The target was an ERCC4-type nuclease from Bacillaceae.

Target sequence: MRGSEYRVDALALYQFTEKELKGLLNTLTILIDTREQNYSHIIEFFNSRKIPYMNKKLDVGDYAVMIPKNEGMGILRDLHIPVVIERKAHIDELIGNFKADKRTAFQNELIRSKGMDFVLIIEQGSGYSDILANNYKSEMKPQSVIGTLKTFESRYDFNTIFIDRQIVPIWIYHHLYYRVRNVLKGD

Starting nanobody, numbered sequentially rather than by an antibody scheme: QVQLQESGGGLVQAGGSLRLSCAASERSIFPLAMGWFRQAPGREREFLAQIGAIFGRTYYAESVKDRTTISRDNAKNTVYLEMNNLNADDTGIYFCAALTLTDNQYYKRSEYWGQGTQVTVSS

A model of the two together, with the target as the first chain:
Amino acid sequence: MRGSEYRVDALALYQFTEKELKGLLNTLTILIDTREQNYSHIIEFFNSRKIPYMNKKLDVGDYAVMIPKNEGMGILRDLHIPVVIERKAHIDELIGNFKADKRTAFQNELIRSKGMDFVLIIEQGSGYSDILANNYKSEMKPQSVIGTLKTFESRYDFNTIFIDRQIVPIWIYHHLYYRVRNVLKGD
Amino acid sequence: QVQLQESGGGLVQAGGSLRLSCAASERSIFPLAMGWFRQAPGREREFLAQIGAIFGRTYYAESVKDRTTISRDNAKNTVYLEMNNLNADDTGIYFCAALTLTDNQYYKRSEYWGQGTQVTVSS
């Protein structure tokens, strides 16, 4: 019988099958900024799991993601999902970005991140406990470190996550993977 | 930003076939699906067929699946509808539609519709 309202909505309800979605996500390629340093633990993990990656100069962040062009699948251009990860090796590197000689560059990067899904990760899992215990080299007081970080988070609309170094490779992959997956599913 | 243009409508004899094209003015950043609908006077818009933009998986309304084919030419950014054995009930305006993701951090699903092309089936 014609006239069912449910049939009118068929296009709007389109979803990839689980097989189609997995096929797309198997091509997911992580982009690593050409200026990134000291990341061998990350590429060792990507190599061991056969996760595609390539180096590319990024305007924002150190890690980004794409679904690459694939004419066999009907994907006619690289699909750049605007999710990025900024990585700092430890609390002292973070504090270095608060100093006058680096602060302007860091703030300009954060301004450019507007409209993107941006997260800051720091490879120091004890995080705020280390800050409060003054367990870092800088002379900046713990209260000032936290205050500046929280002011930047509020001003530029991002979150900071403290992660043990050995966990960072897995964390990066799942962070990018599931954000792309949710975009593809329309979640 | 995506504009859809249907073509191939007109007058068709009963028992004949229609062959419609829908060209998209530009590729969307992330296309999901395209489809064909129709609307007869005084009736609600009716789904006919859809095709996935990436994997080409098709789905047809039960009422027309035995005489209908949807296809796509990715190089031309064009989708086609063929329907055979037409009758008077097939008279109406035929619309092309596309489903895509928006180009922003929210990646919402967005539908775009063509203006439609008239198909009239005469006896």

All structures here were computed models, and the binding outcomes were predicted from them rather than measured.

## Mutant 1: L32I

L32, in the nanobody's CDR1, lay against target Y14 and F16. Changing it to isoleucine was computed to be favorable, and this mutant became the working design. I32 touched only Y14, while binder R57 gained a contact with that same tyrosine. Moving the side-chain branch nearer the backbone may have improved the fit around Y14 without sacrificing hydrophobic character.

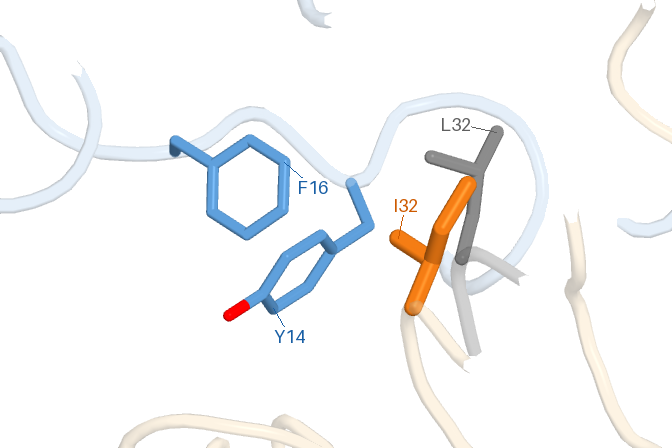
L32I beside target Y14 and F16, with the old side chain gray, the new one orange and target residues blue. Here and below, any dashes link polar atoms that lie close in one sampled model; the text goes by what most predictions agree on, which may be fewer bonds.

## Mutant 2: I32T and L101I

I32 rested on target Y14, and L101 in CDR3 only grazed target L79 and V183. With threonine and isoleucine in their places, the modelled interaction got much weaker. T32 reached Y14 and F16, and I101 met V183, but the nanobody settled differently: its F30 lost target L24 and I75, and its R57 lost target T17. Those losses may have outweighed the local gains, though neither mutation could be singled out.

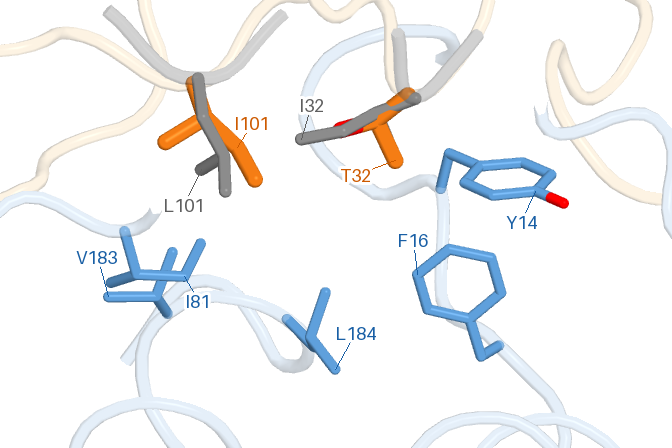
I32T and L101I near target Y14, F16 and V183, with the old binder superposed on the new pose.

## Mutant 3: R27K and Y59V

R27 in CDR1 leaned on target L76, whereas Y59 in CDR2 had no lasting contact with the target. The double mutant was predicted to bind worse. K27 kept both the positive charge and the L76 contact, and V59 stayed clear of the target, so the contacts did not explain the decline.

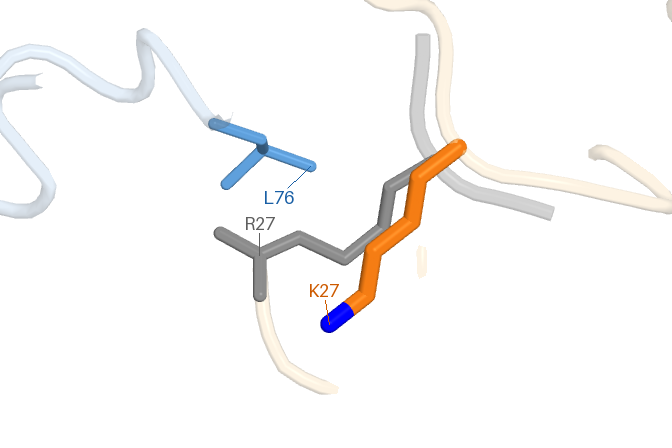
R27K beside target L76.

## Mutant 4: R57H and A98I

R57 in CDR2 lay along target Y14 and T17, hydrogen-bonded to the Q15 backbone and formed a salt bridge with E20. A98 in CDR3 just brushed target L11. Replacing both was predicted to be severely damaging, and the complex could not be modelled reliably. Histidine, shorter and mostly neutral, probably could not reproduce arginine's polar contacts, although the added bulk of I98 may also have mattered.

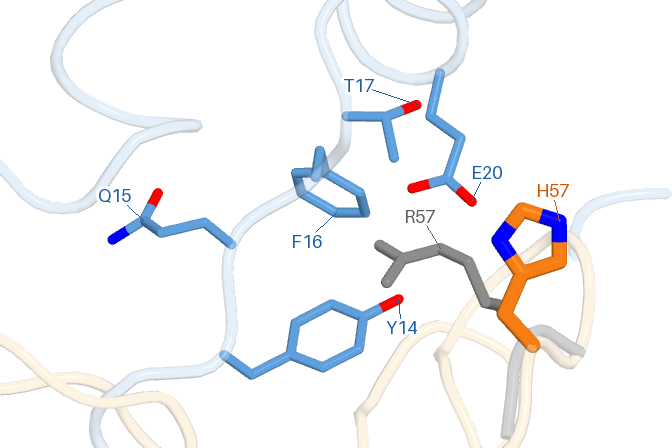
R57H near target Y14, Q15, T17 and E20, with the mutant superposed on the earlier pose.

## Mutant 5: F30L

In the working design, F30 of CDR1 sat in a hydrophobic patch formed by target F16, L24, I75, L79 and L184. Leucine here was inferior by the score. Of that patch, L30 touched only L79; binder I32 picked up target F16, but binder R27 lost target L76. The smaller aliphatic side chain apparently could not span the surface that the ring had covered.

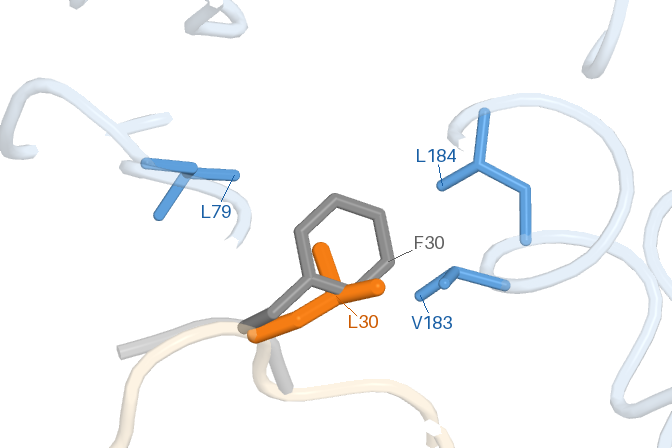
F30L near target L79, V183 and L184, with the old binder superposed on the new pose.

## Mutant 6: F55Y and R109E

F55 in CDR2 contacted target F16, E20, L24 and M73. R109 in CDR3 hydrogen-bonded to the backbone of target Y14 and L184 and lay against G186. Together, the mutations were computed to be highly unfavorable, leaving the binding mode uncertain. Glutamate cannot donate hydrogen bonds to backbone carbonyls as arginine does, which made it a plausible cause, but the effect of the tyrosine's extra hydroxyl was not separated.

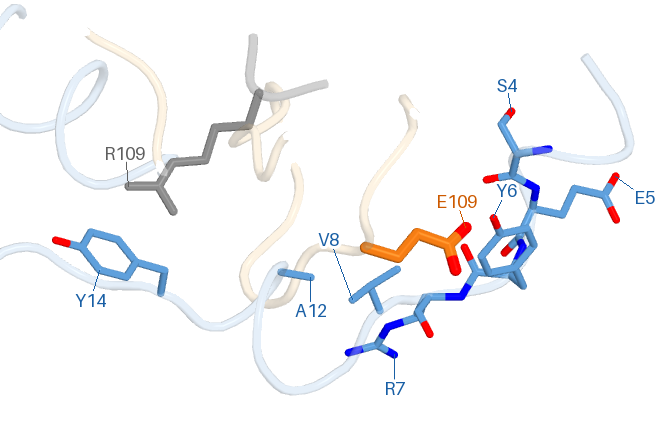
R109E near target R7, V8, A12 and Y14, with the mutant superposed on the earlier pose.

## Mutant 7: G52R

G52 in CDR2 made only glancing contact with target Y14. With arginine there, the nanobody was predicted to bind far worse, and no dependable placement emerged. There may have been no room for a long side chain so near Y14, or the loop may have needed glycine's backbone freedom.

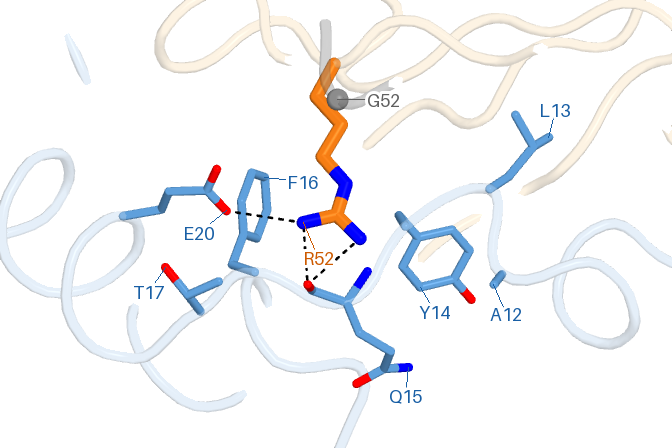
G52R near target Y14, Q15, F16 and E20.

## Mutant 8: R57E and Y106R

This pair changed R57, with its contacts to target Y14, Q15, T17 and E20, and Y106, a CDR3 residue that skimmed target P82 and G115. The modelled interaction got far weaker, and the model could not settle on an arrangement. Glutamate at 57 would have traded a salt bridge for repulsion from E20, a likely explanation, though R106 may have contributed.

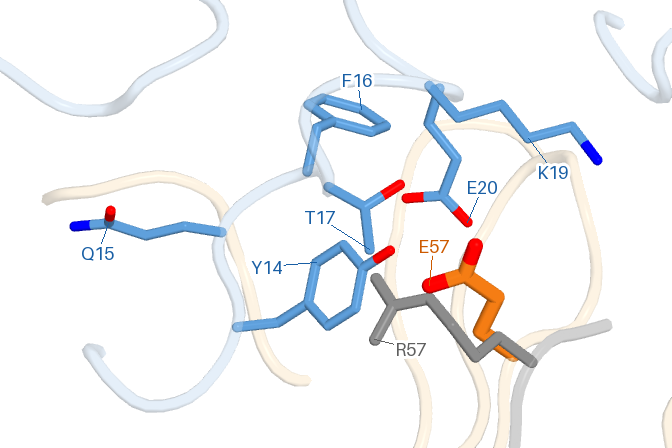
R57E near target Y14, Q15, T17 and E20.

## Mutant 9: A33I and Y107I

A33 in CDR1 sat against target Y14. Y107 in CDR3 stretched along target L79, H80, I81 and P82 and hydrogen-bonded to the H80 backbone. The mutant with isoleucine at both positions was greatly inferior by the score and yielded no trustworthy complex. Crowding at Y14 and loss of the tyrosine's broad ring were both plausible causes.

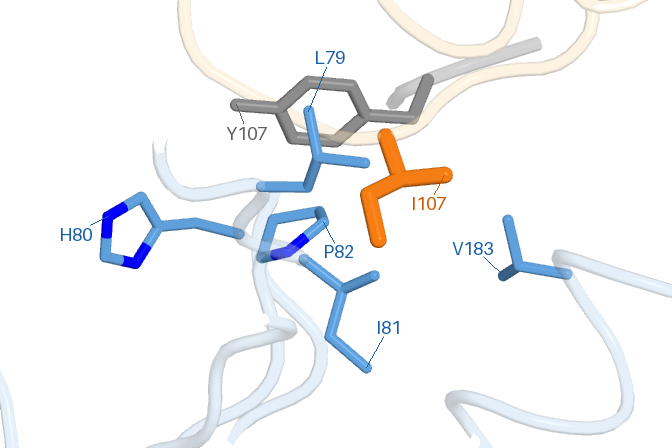
Y107I near target L79, H80, I81 and P82.

## Mutant 10: A33R and F55E

Here charges replaced A33, which touched target Y14, and F55, which touched target F16, E20, L24 and M73. The combination was predicted to be very damaging, with no well-defined position for the nanobody. Arginine may have been too large for alanine's space, while glutamate would have brought a negative charge close to E20 and its nonpolar neighbours. Either might have been enough.

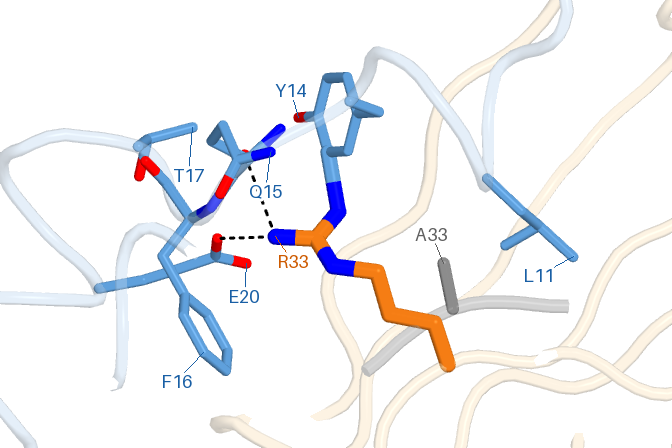
A33R near target L11, Y14 and F16.

## Mutant 11: S28A and Y107N

S28 in CDR1 lightly touched target G74 and L76, while Y107 covered the target's L79 to P82 stretch. Changing both was computed to be unfavorable. A28 made no persistent contact, N107 touched only target V183, and binder F30 lost target L24. Losing tyrosine's packing and its hydrogen bond to H80 seemed the likelier cause, though the mutations were not separated.

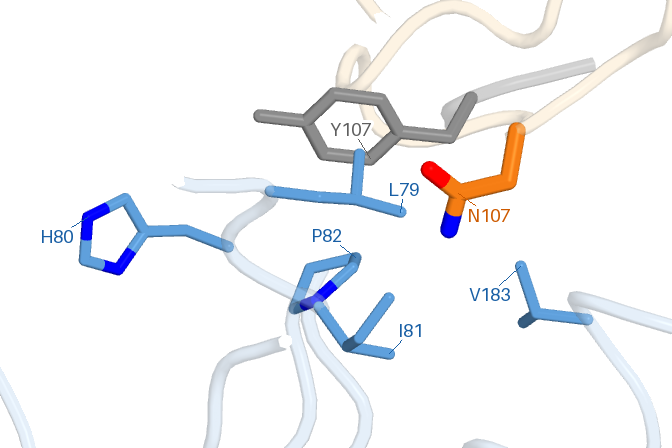
Y107N near target H80, I81, P82 and V183.

## Mutant 12: R109P

R109 linked CDR3 to the backbone of target Y14 and L184 and also touched G186. Proline at this position was predicted to bind much worse, and the resulting complex was too uncertain to interpret. Like the glutamate tried earlier, proline offered no hydrogen-bond donor to replace arginine's, and its ring may also have distorted the loop.

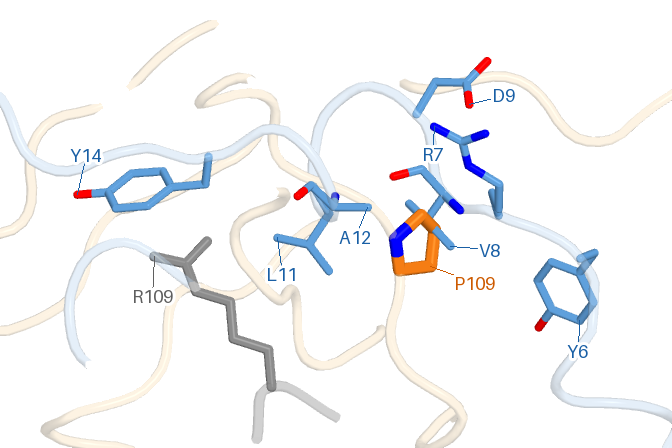
R109P near target V8, A12 and Y14, with the mutant superposed on the earlier pose.

## Mutant 13: R57F

Phenylalanine alone replaced R57, the residue that packed beside target Y14 and T17 and bonded to Q15 and E20. The modelled interaction weakened sharply, with no credible docking of the nanobody. As a single mutation, this tied the loss to position 57, and suggested that nonpolar bulk could not substitute for the salt bridge and hydrogen bond.

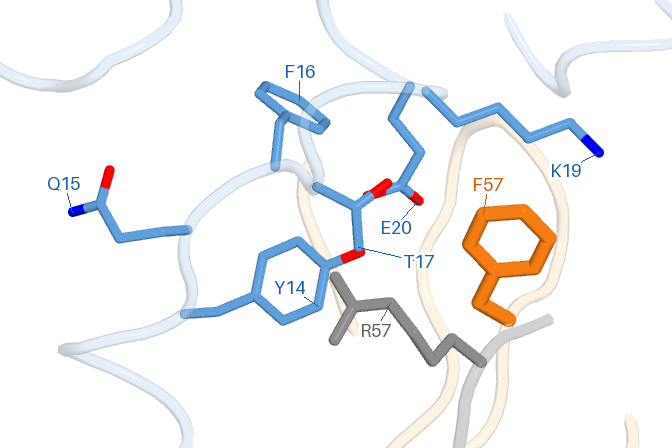
R57F near target Y14, Q15, T17 and E20.

## Mutant 14: R57Y

Tyrosine was next to replace R57 at its site among target Y14, Q15, T17 and E20. By the score, this mutant was far inferior to the working design. Y57 rested against T17 and E20, but the salt bridge, the Q15 hydrogen bond and the Y14 contact were gone. Simply occupying the site seemed insufficient without arginine's charge and reach.

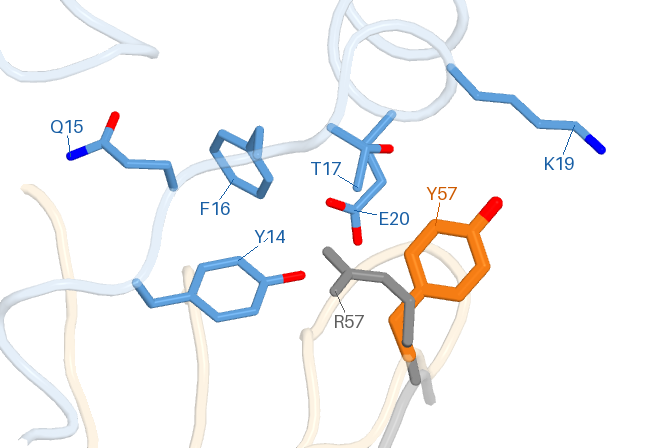
R57Y near target Y14, Q15, T17 and E20.

## Mutant 15: F30R and I32L

F30 filled the target's hydrophobic patch around F16, I75 and L79, and I32 touched target Y14. Arginine at 30, combined with a return to leucine at 32, was computed to be strongly unfavorable, and the binding geometry was left unresolved. Leucine had supported a modelled complex in the starting design, so putting a charge into the nonpolar patch was probably the greater problem.

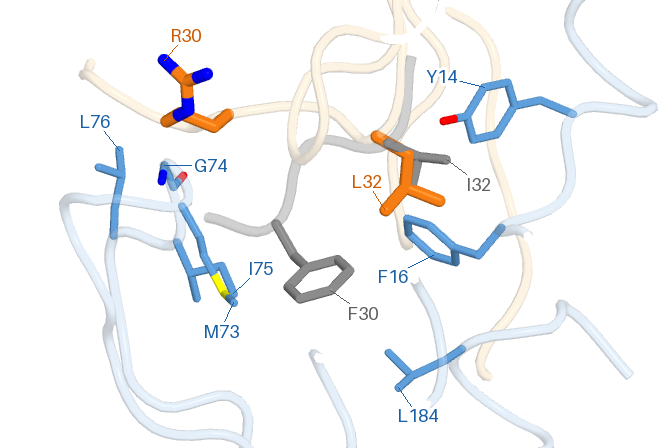
F30R and I32L near target Y14, F16, I75 and L184, with the mutant superposed on the earlier pose.

## Mutant 16: F30M and Y107L

Two aromatics were exchanged here: F30, from the hydrophobic patch, and Y107, from the target's L79 to P82 stretch. Predicted binding was worse. The nanobody repositioned, with M30 touching only target L79 and L107 only P82 and V183. Binder I29 gained a backbone hydrogen bond to target R77 and binder I32 reached F16, but binder R27 lost L76 and binder R57 lost Y14. Aliphatic side chains seemed to cover too little of these surfaces, although each mutation's share was unknown.

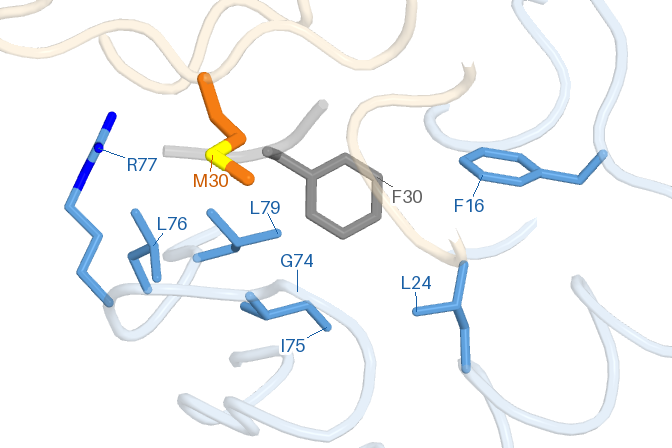
F30M near target F16, L24, I75 and L79.

## Mutant 17: F30S

Serine replaced F30, the ring that contacted target F16, L24, I75, L79 and L184. This was predicted to be highly damaging. S30 hydrogen-bonded to the backbone of target L76, but the nanobody moved, and its R27 and R57 lost target L76 and Y14, respectively. The new bond apparently could not repay the lost hydrophobic burial, consistent with the milder penalty for leucine.

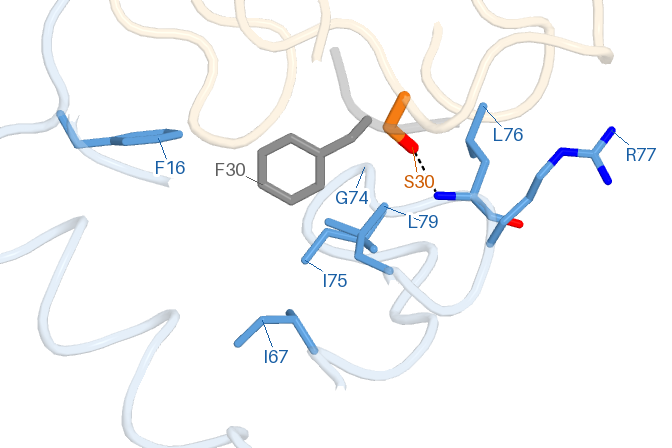
F30S near target F16, I75, L76 and L79.

## Mutant 18: I54V and F55S

In CDR2, I54 contacted target F16, M73 and I75, and F55 contacted target F16, E20, L24 and M73. Shrinking both was predicted to be advantageous, and this mutant became the working design.

V54 now touched the very residues that F55 had, while S55 lay against E20 and hydrogen-bonded to it. Binder I29, F30 and I32 gained contacts with target L79, G74 and F16, respectively, although binder R27 lost L76 and F30 lost L184. The smaller pair may have let the loop sit closer, with valine taking over the nonpolar surface and serine serving the carboxylate. Neither mutation was tested alone, so the gain belonged to the pair.

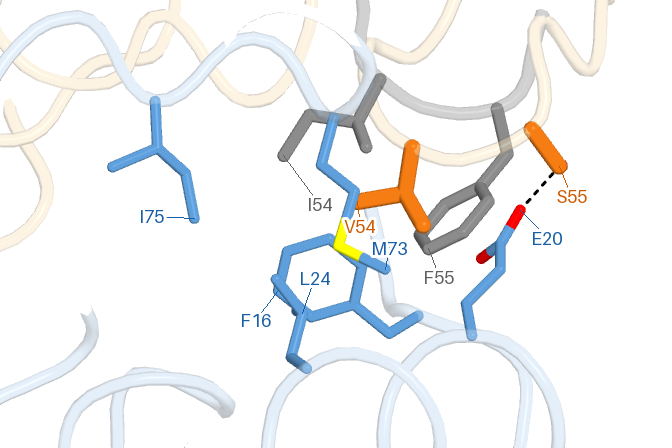
I54V and F55S near target F16, E20, L24, M73 and I75.

## What the target wants from a binder

The best design carried L32I, I54V and F55S. It was predicted to bind far better than the starting nanobody, and its interface was modelled with confidence.

Final sequence: QVQLQESGGGLVQAGGSLRLSCAASERSIFPIAMGWFRQAPGREREFLAQIGAVSGRTYYAESVKDRTTISRDNAKNTVYLEMNNLNADDTGIYFCAALTLTDNQYYKRSEYWGQGTQVTVSS

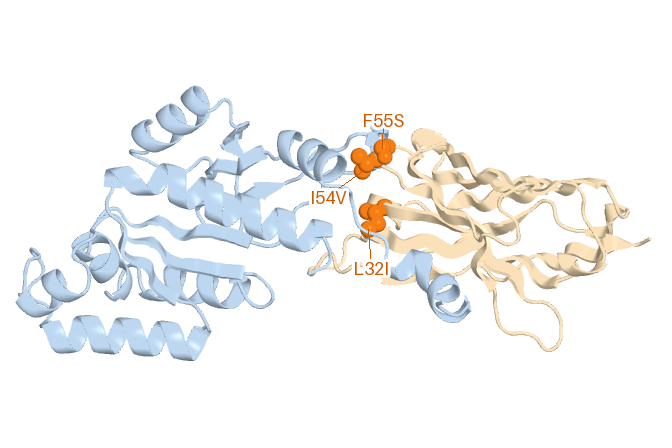
The whole final complex, with the target pale blue, the binder pale orange and side chains that differ from the start as orange spheres.

The predictions favored a broad hydrophobic ring at binder position 30, where phenylalanine finally covered target F16, L24, G74, I75 and L79. They also favored arginine at 57, to pair with target E20 and the Q15 backbone, and at 109, to bond with the backbone of target Y14, L184 and K185. Tyrosine at 107 appeared suited to the target's L79 to P82 stretch, though it was only ever changed alongside another residue.

Near target Y14 and F16, the models preferred compact residues: isoleucine over leucine at binder position 32, glycine over arginine at 52 and, on evidence from double mutants only, alanine at 33. Beside target E20, L24 and M73, they favored a small hydrophobe at 54 together with a small hydrogen-bond donor at 55.

The changes to avoid, by these predictions, were shrinking or charging position 30, replacing either key arginine, and adding bulk at 52 or probably 33. Acidic side chains facing target E20 also looked unpromising, although they appeared only in double mutants.